Designing a nanobody against RsfS

The target is the bacterial ribosomal silencing factor RsfS.

Target sequence: MMELDRIVELIIEKKGFDIVIIELKGITSIADYFILASGWTTEHLIAIAENIEKEFEPFREDGRGSKWLSLDYVDIIVHLFTKEAREFYDLEGFWIKAPQKKILLEV

Starting nanobody, numbered sequentially rather than by an antibody scheme: QVQLQESGGGLVQPGGSLRLSCAASGSTSLINAMGWYRQPPGKQREWVATINSGGFTKYADSVKGRFAISRDNAKNTVYLQMNDLKPEDTAVYYCNANVFGRDSWGQGTQVTVSS

The two are predicted to dock like this:
Amino acid sequence: MMELDRIVELIIEKKGFDIVIIELKGITSIADYFILASGWTTEHLIAIAENIEKEFEPFREDGRGSKWLSLDYVDIIVHLFTKEAREFYDLEGFWIKAPQKKILLEV
Amino acid sequence: QVQLQESGGGLVQPGGSLRLSCAASGSTSLINAMGWYRQPPGKQREWVATINSGGFTKYADSVKGRFAISRDNAKNTVYLQMNDLKPEDTAVYYCNANVFGRDSWGQGTQVTVSS
Repeated sequence: MMELDRIVELIIEKKGFDIVIIELKGITSIADYFILASGWTTEHLIAIAENIEKEFEPFREDGRGSKWLSLDYVDIIVHLFTKEAREFYDLEGFWIKAPQKKILLEV
Repeated sequence: QVQLQESGGGLVQPGGSLRLSCAASGSTSLINAMGWYRQPPGKQREWVATINSGGFTKYADSVKGRFAISRDNAKNTVYLQMNDLKPEDTAVYYCNANVFGRDSWGQGTQVTVSS
């Protein structure tokens, strides 16, 4: 999916890290994919989200200014977390049965 | 859609206890966290406690050691045990449920701590 790859690139451009794609097609009707990424601060999450929003206008945005910011693109939902929130909410664990792909970054 | 119904609020003397309940209904299988917020008179809503789907808990510093959050997964119900209540705990208490970044809120239940 070209949108998945481009969104991942936009996250990387703003130094988002720990990027995971969860494939949910056939598992739930919420979305086809989740893209998970981390940032250091709530301001960092906003910077990542705004970089994505320059190219892709979301159907819905939730959690701006919080430790968990989400961008809903209907088939794709982007979840941006601070490190603490990433661990606490543990979407990777919640969806452990779904295929998950960690995006490997260059040095 | 998730609907939330709080109960258990009321008037209590300083040093007393109350137990709040929040029953969730609707699309409850997708709730990844539930919690409590409160709005003191004339102030902004503030976070109190959260419990995630795995049972881990977090508390605001102002309530640590006095309040305990718990859940009954079979009933989709979250409880807030409030001990050693103080006048500054007076607020409308709101139940919250989170479905992957989307918050749902109850109507609120009044807690008043006064002699």

Every structure and every effect on binding described here comes from a prediction model's assessment of the interface, and none has been measured.

What does L30V+I31L+T57K+R102H do to the starting nanobody, the first template? Predicted binding is reduced. In the template, L30 rests on target I30 and W95, while I31 and T57 only graze the surface. Binder R102 forms a salt bridge with target D72, although it also lies near the like-charged target R60. Valine has less reach than leucine and histidine is mostly uncharged, so either mutation could cost a contact, but the model cannot place the variant reliably.

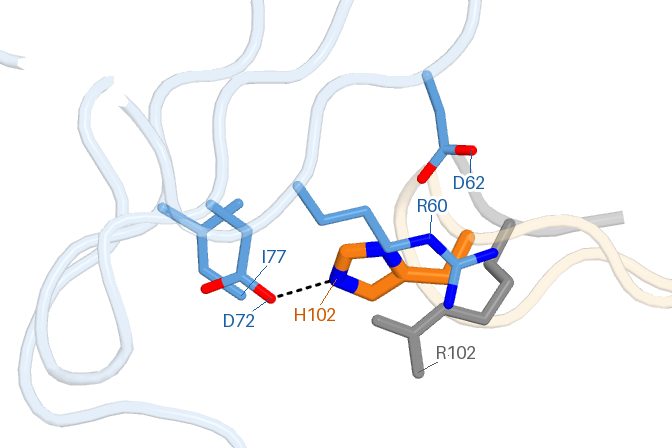
R102H near target R60, D62, D72 and I77, with the old side chain gray, the new one orange and target residues blue. The close-ups each come from a single predicted structure, whose polar contacts are dashed; the text follows the consensus of the predictions, so the two can differ.

How does F100V fare on its own? This variant is less likely to bind, by the model. Binder F100, in CDR3, sits among target I30, F34, L91, F94 and W95, a broad hydrophobic patch. No dependable pose emerges with valine, which suggests that this template relies on the large ring as an anchor.

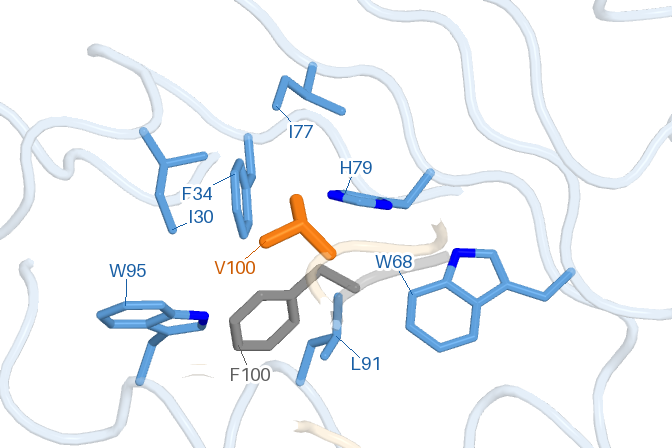
F100V among target I30, F34, W68, H79, L91 and W95.

What follows from L30I+F56L+K58R+R102E? The result is a predicted loss, with the binding position uncertain. Binder K58 pairs with target E84 and leans on target F88, which binder F56 merely brushes. Three of the mutations are fairly conservative, whereas R102E reverses a charge. Glutamate might suit target R60 but would repel target D72; its share in the loss is unknown.

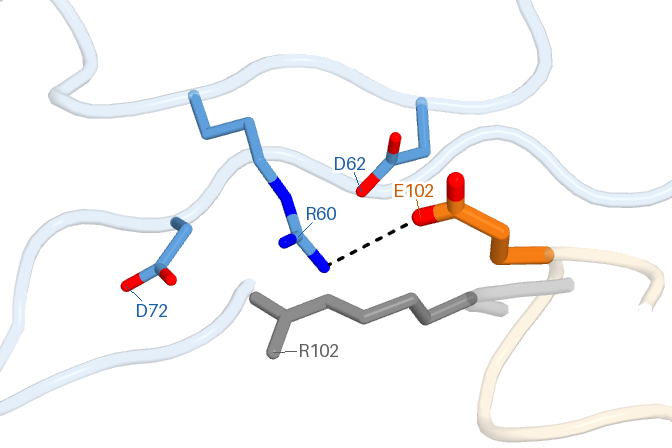
R102E beside target R60, D62 and D72.

How does the model respond to N32R+T50I+S53W+R102Y? Predicted binding falls sharply. Three small binder residues lie against target rings in the template: N32 on W68 and F94, T50 on F88, and S53 on F94. Enlarging them may crowd the interface, and tyrosine cannot keep the salt bridge of binder R102. There is no trustworthy structure against which to check either idea.

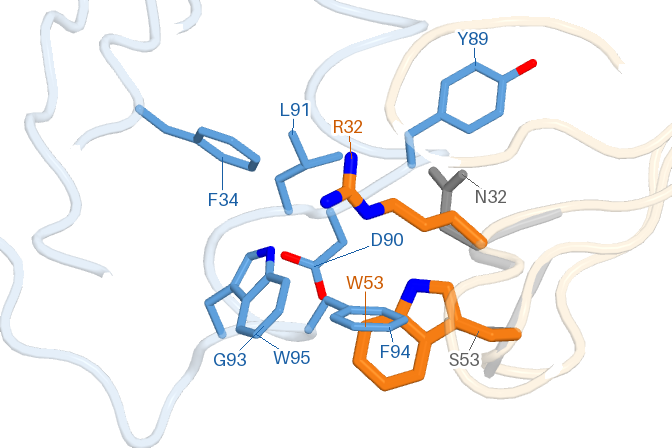
N32R and S53W overlaid on the template's pose, near target Y89, D90, F94 and W95.

What is the effect of L30M+I31F+K58L+F100L? It brings a large predicted loss and an unresolved pose. All four new side chains are hydrophobic, but that alone does not ensure a fit. Leucine at binder position 58 gives up the charge that pairs with target E84, and at 100 it offers less surface to the patch around target F34 and L91.

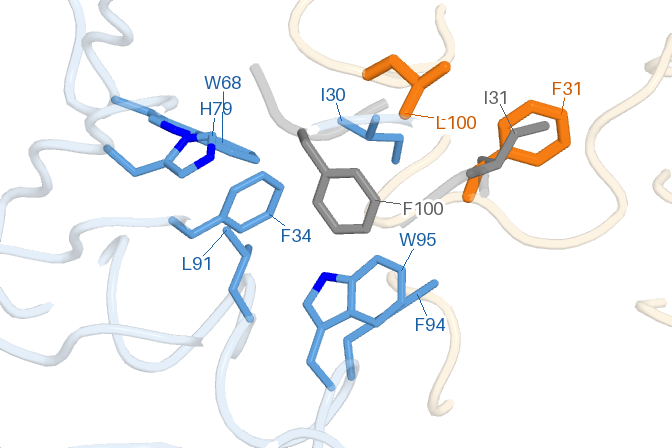
F100L and I31F overlaid on the template's pose, with target I30, F34, L91, F94 and W95.

Where does S53G+F56I+K58A+F100N lead? It is predicted to diminish binding. The binder sheds the side chain at 53 that touches target F94, the lysine that reaches target E84 and F88, and the ring at 100. Trimming so many contacts together may leave too little to hold the nanobody, which the model cannot position with confidence.

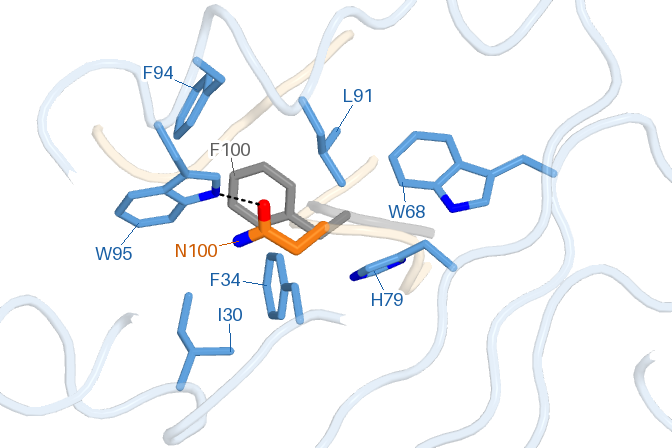
F100N facing target I30, F34, L91, F94 and W95.

What happens with N52I+K58N+R102D? Binding becomes far less likely, by the model, and no clear pose is found. Binder N52, in CDR2, lies against target F88 and hydrogen-bonds to its backbone, a bond that an isoleucine side chain cannot make. The other two mutations remove the positive charges that pair with target E84 and D72.

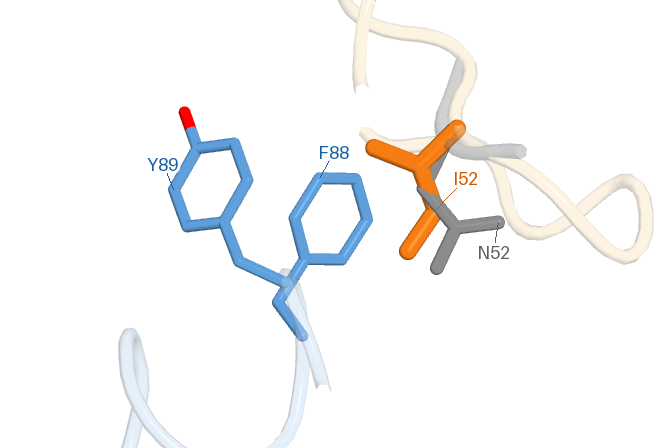
N52I overlaid on the template's pose, beside target F88 and Y89.

And what of N52G alone? Predicted binding is greatly reduced, again without a reliable pose. This single mutation shows that binder N52 matters in its own right. Glycine has no side chain to pack or hydrogen-bond at target F88, and it may also loosen the loop. The starting nanobody is still the template.

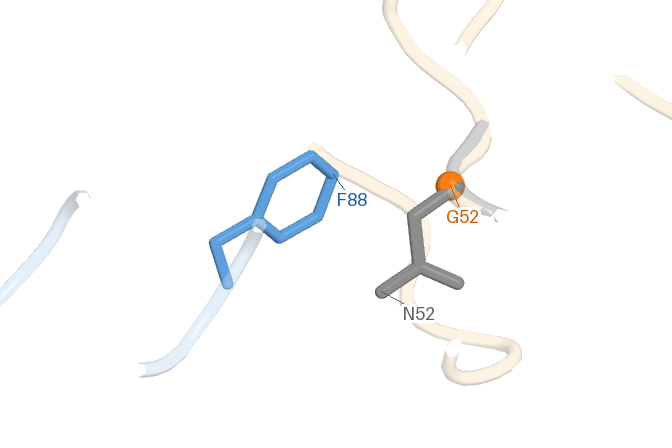
N52G overlaid on the template's pose, next to target F88.

What comes of S53Y+G54R+F100N? It gives a large predicted gain and becomes the template. Where serine only touches target F94, binder Y53 lies against both D90 and F94, hydrogen-bonding to the backbone of each and to the D90 side chain. Binder R54 adds a salt bridge to target D90 from a position with no steady contact before.

Meanwhile binder N100 keeps only target F34 from the old hydrophobic patch, and binder K58 loses its salt bridge with target E84. The new CDR2 contacts plausibly outweigh these losses, although the three mutations are not tested separately here.

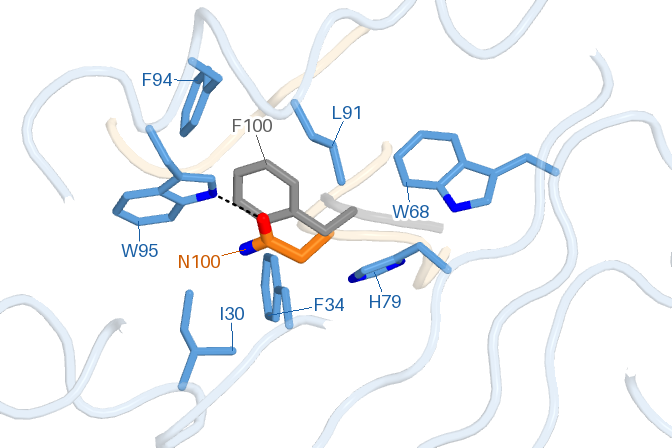
F100N with target I30, F34, W68, H79, L91, F94 and W95.

How does I51W affect this template? It is predicted to diminish binding severely. Binder I51 hardly touches target F88, so its contacts do not explain the result, and the variant has no settled pose. This position usually points into the nanobody's own core, where a bulky tryptophan could displace the neighboring N52 and Y53.

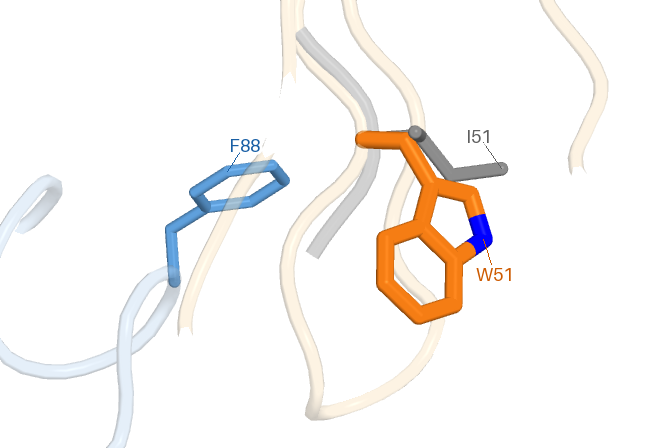
I51W overlaid on the template's pose, near target F88.

What does the model make of I31V+N52I+N100T? Predicted binding drops steeply, and the placement becomes unreliable. Binder I31 only skims target F94, and binder N100 rests on target F34. Losing the hydrogen bond from binder N52 to the target F88 backbone is a likely cause, given the result of N52G, though the other mutations may contribute.

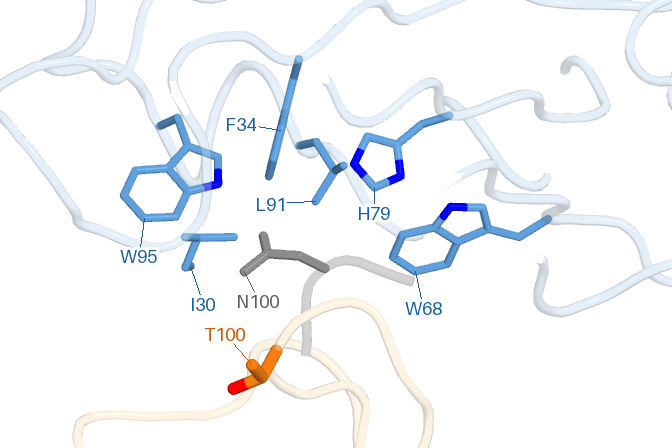
N100T overlaid on the template's pose, among target F34, W68, H79 and L91.

How does T50A+N52K+K58S compare with the template? It is much less likely to bind, by the model, which finds no convincing pose. Binder T50, N52 and K58 all press on target F88. Alanine and serine shorten two of these side chains, and a long, charged lysine replaces the compact amide, so the cradle around that ring probably comes apart.

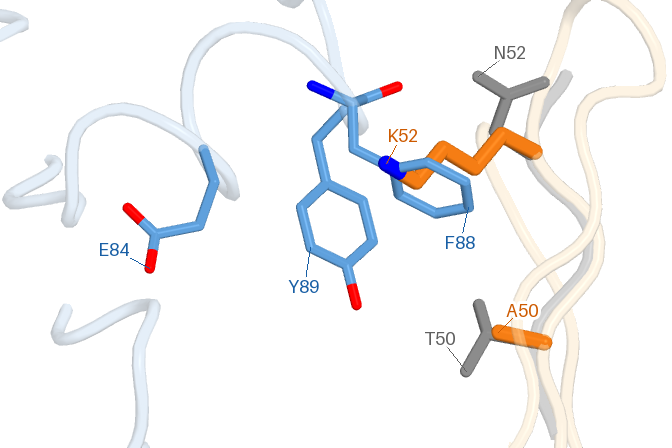
N52K and T50A overlaid on the template's pose, by target E84, F88 and Y89.

What results from S29R+L30P+N100V? The predicted loss is large. Binder S29 is marginal to the interface, but L30 covers target I30 and W95, and proline could both shrink that contact and bend CDR1. Valine also replaces the binder's amide beside target F34 with a branched, nonpolar group. Without a dependable structure, these explanations remain tentative.

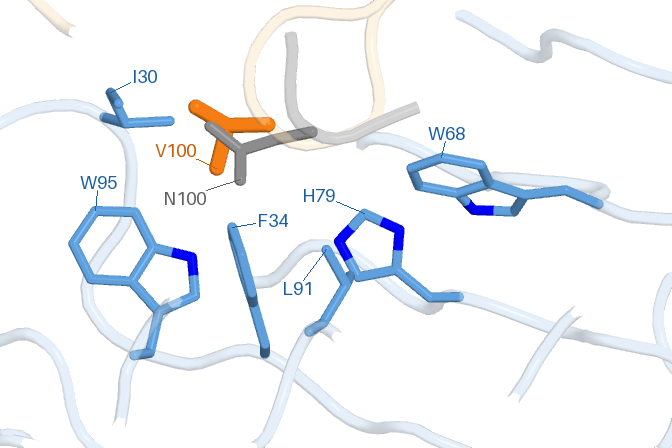
N100V near target I30, F34, W68 and H79.

What does N98M do by itself? Predicted binding is greatly improved, and the mutation joins the template. Binder position 98 contacts target W68 both before and after, but flexible, nonpolar methionine probably suits the indole ring better than a polar amide does. Nearby, binder N100 gains a backbone hydrogen bond to target S70 and a contact with target H79, suggesting that CDR3 settles more closely against the surface.

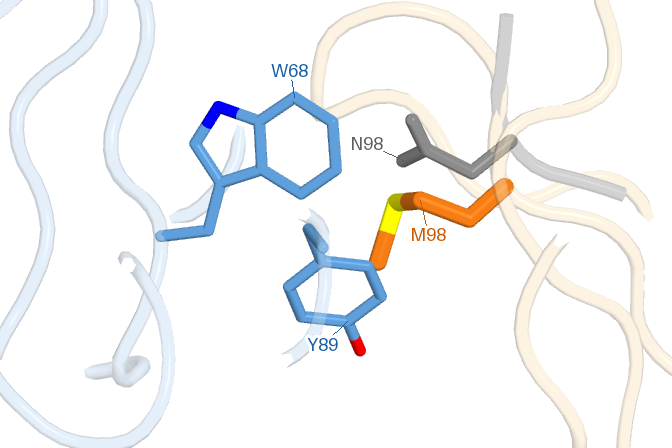
N98M beside target W68 and Y89.

How does T28V+S29E+R54D+F56K turn out? It is predicted to boost binding, and all four mutations pass into the template. Binder K56 lies against target F88, which phenylalanine only brushes; lysine's long carbon chain can suit an aromatic face. Binder position 28 still has no steady contact, and 29 still only grazes target F94.

Binder D54 gives up the salt bridge to target D90, so that pair is dispensable here. Binder Y53 gains a contact with target G93 and loses its bond to the D90 backbone. With such mixed changes, no one mutation can take the credit.

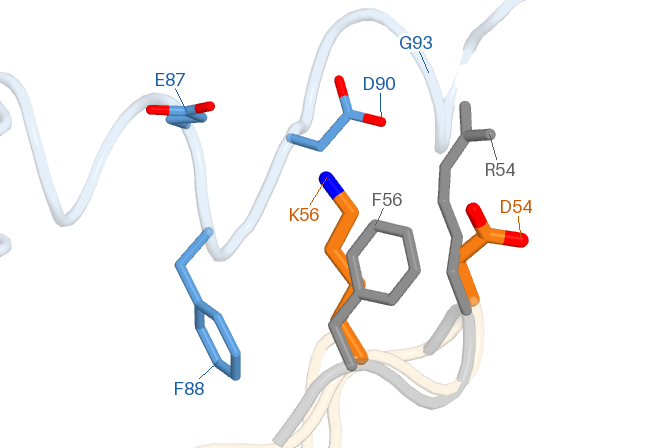
F56K and R54D with target E87, F88, D90 and G93.

What is the outcome of I51M+Y53E+K56V? The model predicts a large loss and cannot settle on a pose. Glutamate removes the binder ring that lies along target D90, G93 and F94, and would bring a negative charge close to D90. Valine at binder position 56 may also be too short to reach target F88.

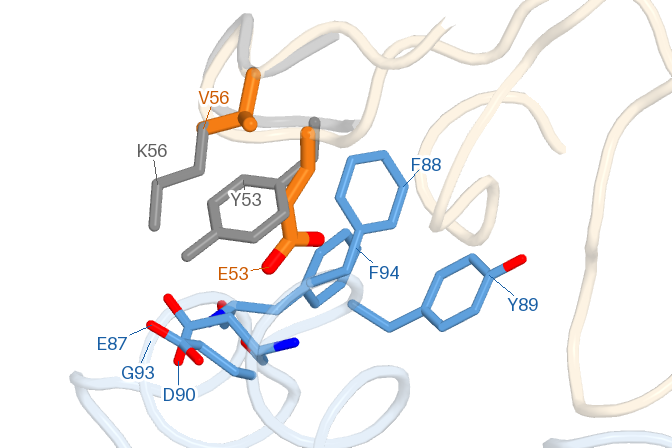
Y53E and K56V overlaid on the template's pose, near target F88, D90, G93 and F94.

What if the only mutation is Y53I? Predicted binding is sharply reduced. Binder I53 scarcely reaches target F94, and the hydrogen bonds to target D90 and the F94 backbone are gone. Binder D54 also ends up near the like-charged D90. Hydrophobicity alone seems insufficient at a site where tyrosine supplies reach, a flat ring and a hydroxyl.

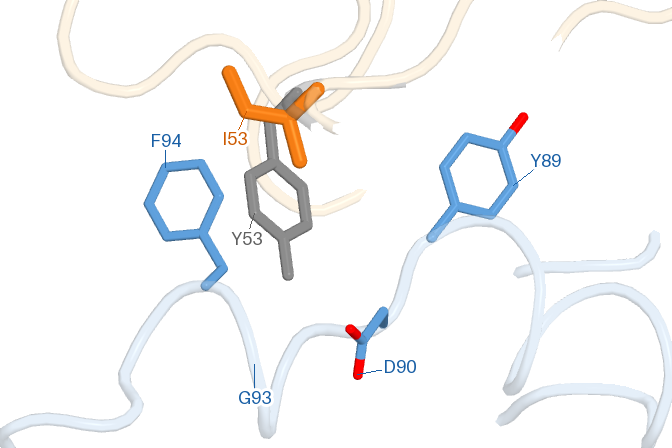
Y53I beside target Y89, D90, G93 and F94.

How does I51L+G101V+R102Y fare? This variant is far less likely to bind, by the model, despite several new contacts. Binder V101 meets target I77, where glycine only skims other nearby residues. Binder Y102 stays against target R60 without the charge repulsion and trades contact with target D62 for a hydrogen bond to D72. Binder N32 and K56 gain bonds to the target backbone, while L51 makes no steady contact.

However, binder N32 leaves target W68, and binder N100 loses the contacts with target S70 and H79 that arrived with N98M. Replacing the flexible glycine may reshape CDR3, though this variant does not isolate that effect.

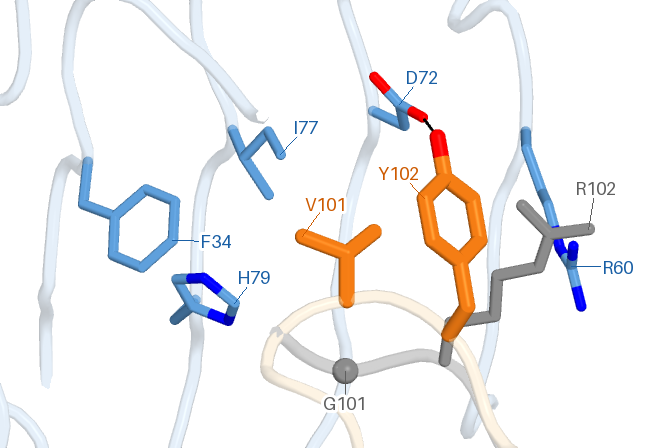
G101V and R102Y near target R60, D72, I77 and H79, with the template overlaid on the variant's pose.

What does I31A+N52L+Y53L+N100Y bring? It brings a large predicted loss. Binder Y100 spreads beyond target F34 and H79 to I30, W68 and L91, and binder W47, M98 and R102 gain contacts too. Yet binder L52 loses the hydrogen bond to target F88, and L53 keeps only its packing against target F94. Binder A31 has no steady contact, and L30 leaves target W95. The extra packing apparently cannot make up for the lost CDR2 hydrogen bonds.

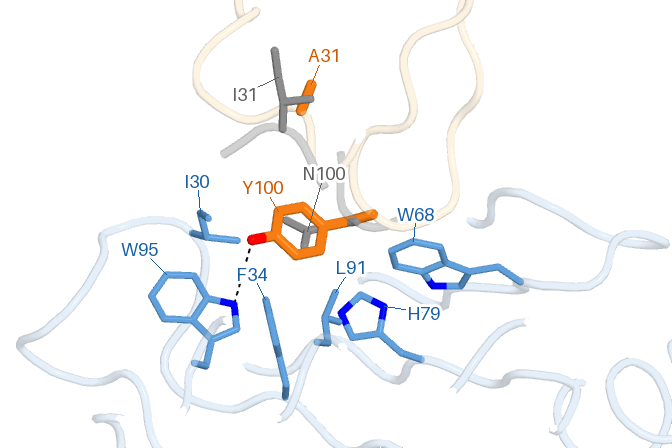
N100Y and I31A with target I30, F34, W68, H79, L91 and W95.

The best design overall is the template carrying T28V+S29E+S53Y+G54D+F56K+N98M+F100N. Its predicted binding is greatly improved over the start, and the model is confident of its interface.

Final sequence: QVQLQESGGGLVQPGGSLRLSCAASGSVELINAMGWYRQPPGKQREWVATINYDGKTKYADSVKGRFAISRDNAKNTVYLQMNDLKPEDTAVYYCNAMVNGRDSWGQGTQVTVSS

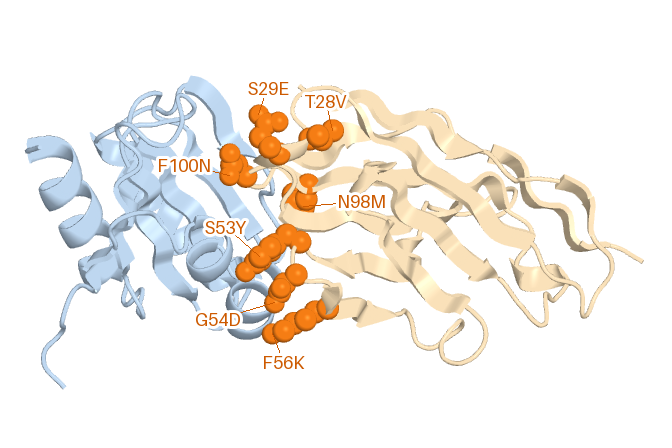
The whole final complex, with the target pale blue, the binder pale orange and side chains that differ from the start as orange spheres.

The predictions favor a binder that grips the target stretch from F88 to F94 with CDR2. The clearest preferences are asparagine at binder position 52, which hydrogen-bonds to the target F88 backbone, and tyrosine at 53, which combines packing and hydrogen bonding at target D90 and F94. Binder T50, K56 and K58 complete the enclosure of target F88. In CDR1, leucine at 30 covers target I30 and W95, and the small N32 and A33 meet target W68 and Y89, though none of these supporting positions is tested alone.

In CDR3, the model favors methionine at 98 against target W68. Asparagine at 100 serves alongside binder Y53 and M98, touching target F34 and H79 and making a backbone hydrogen bond to target S70. Binder G101 and R102 are retained, although they are only ever mutated together with other positions.

The predictions argue against replacing binder N52, putting aliphatic or acidic residues at 53, or placing tryptophan at 51. They also caution against pursuing salt bridges or extra contacts for their own sake: predicted binding can rise as a salt bridge disappears, and fall when new packing comes at the expense of the central hydrogen bonds.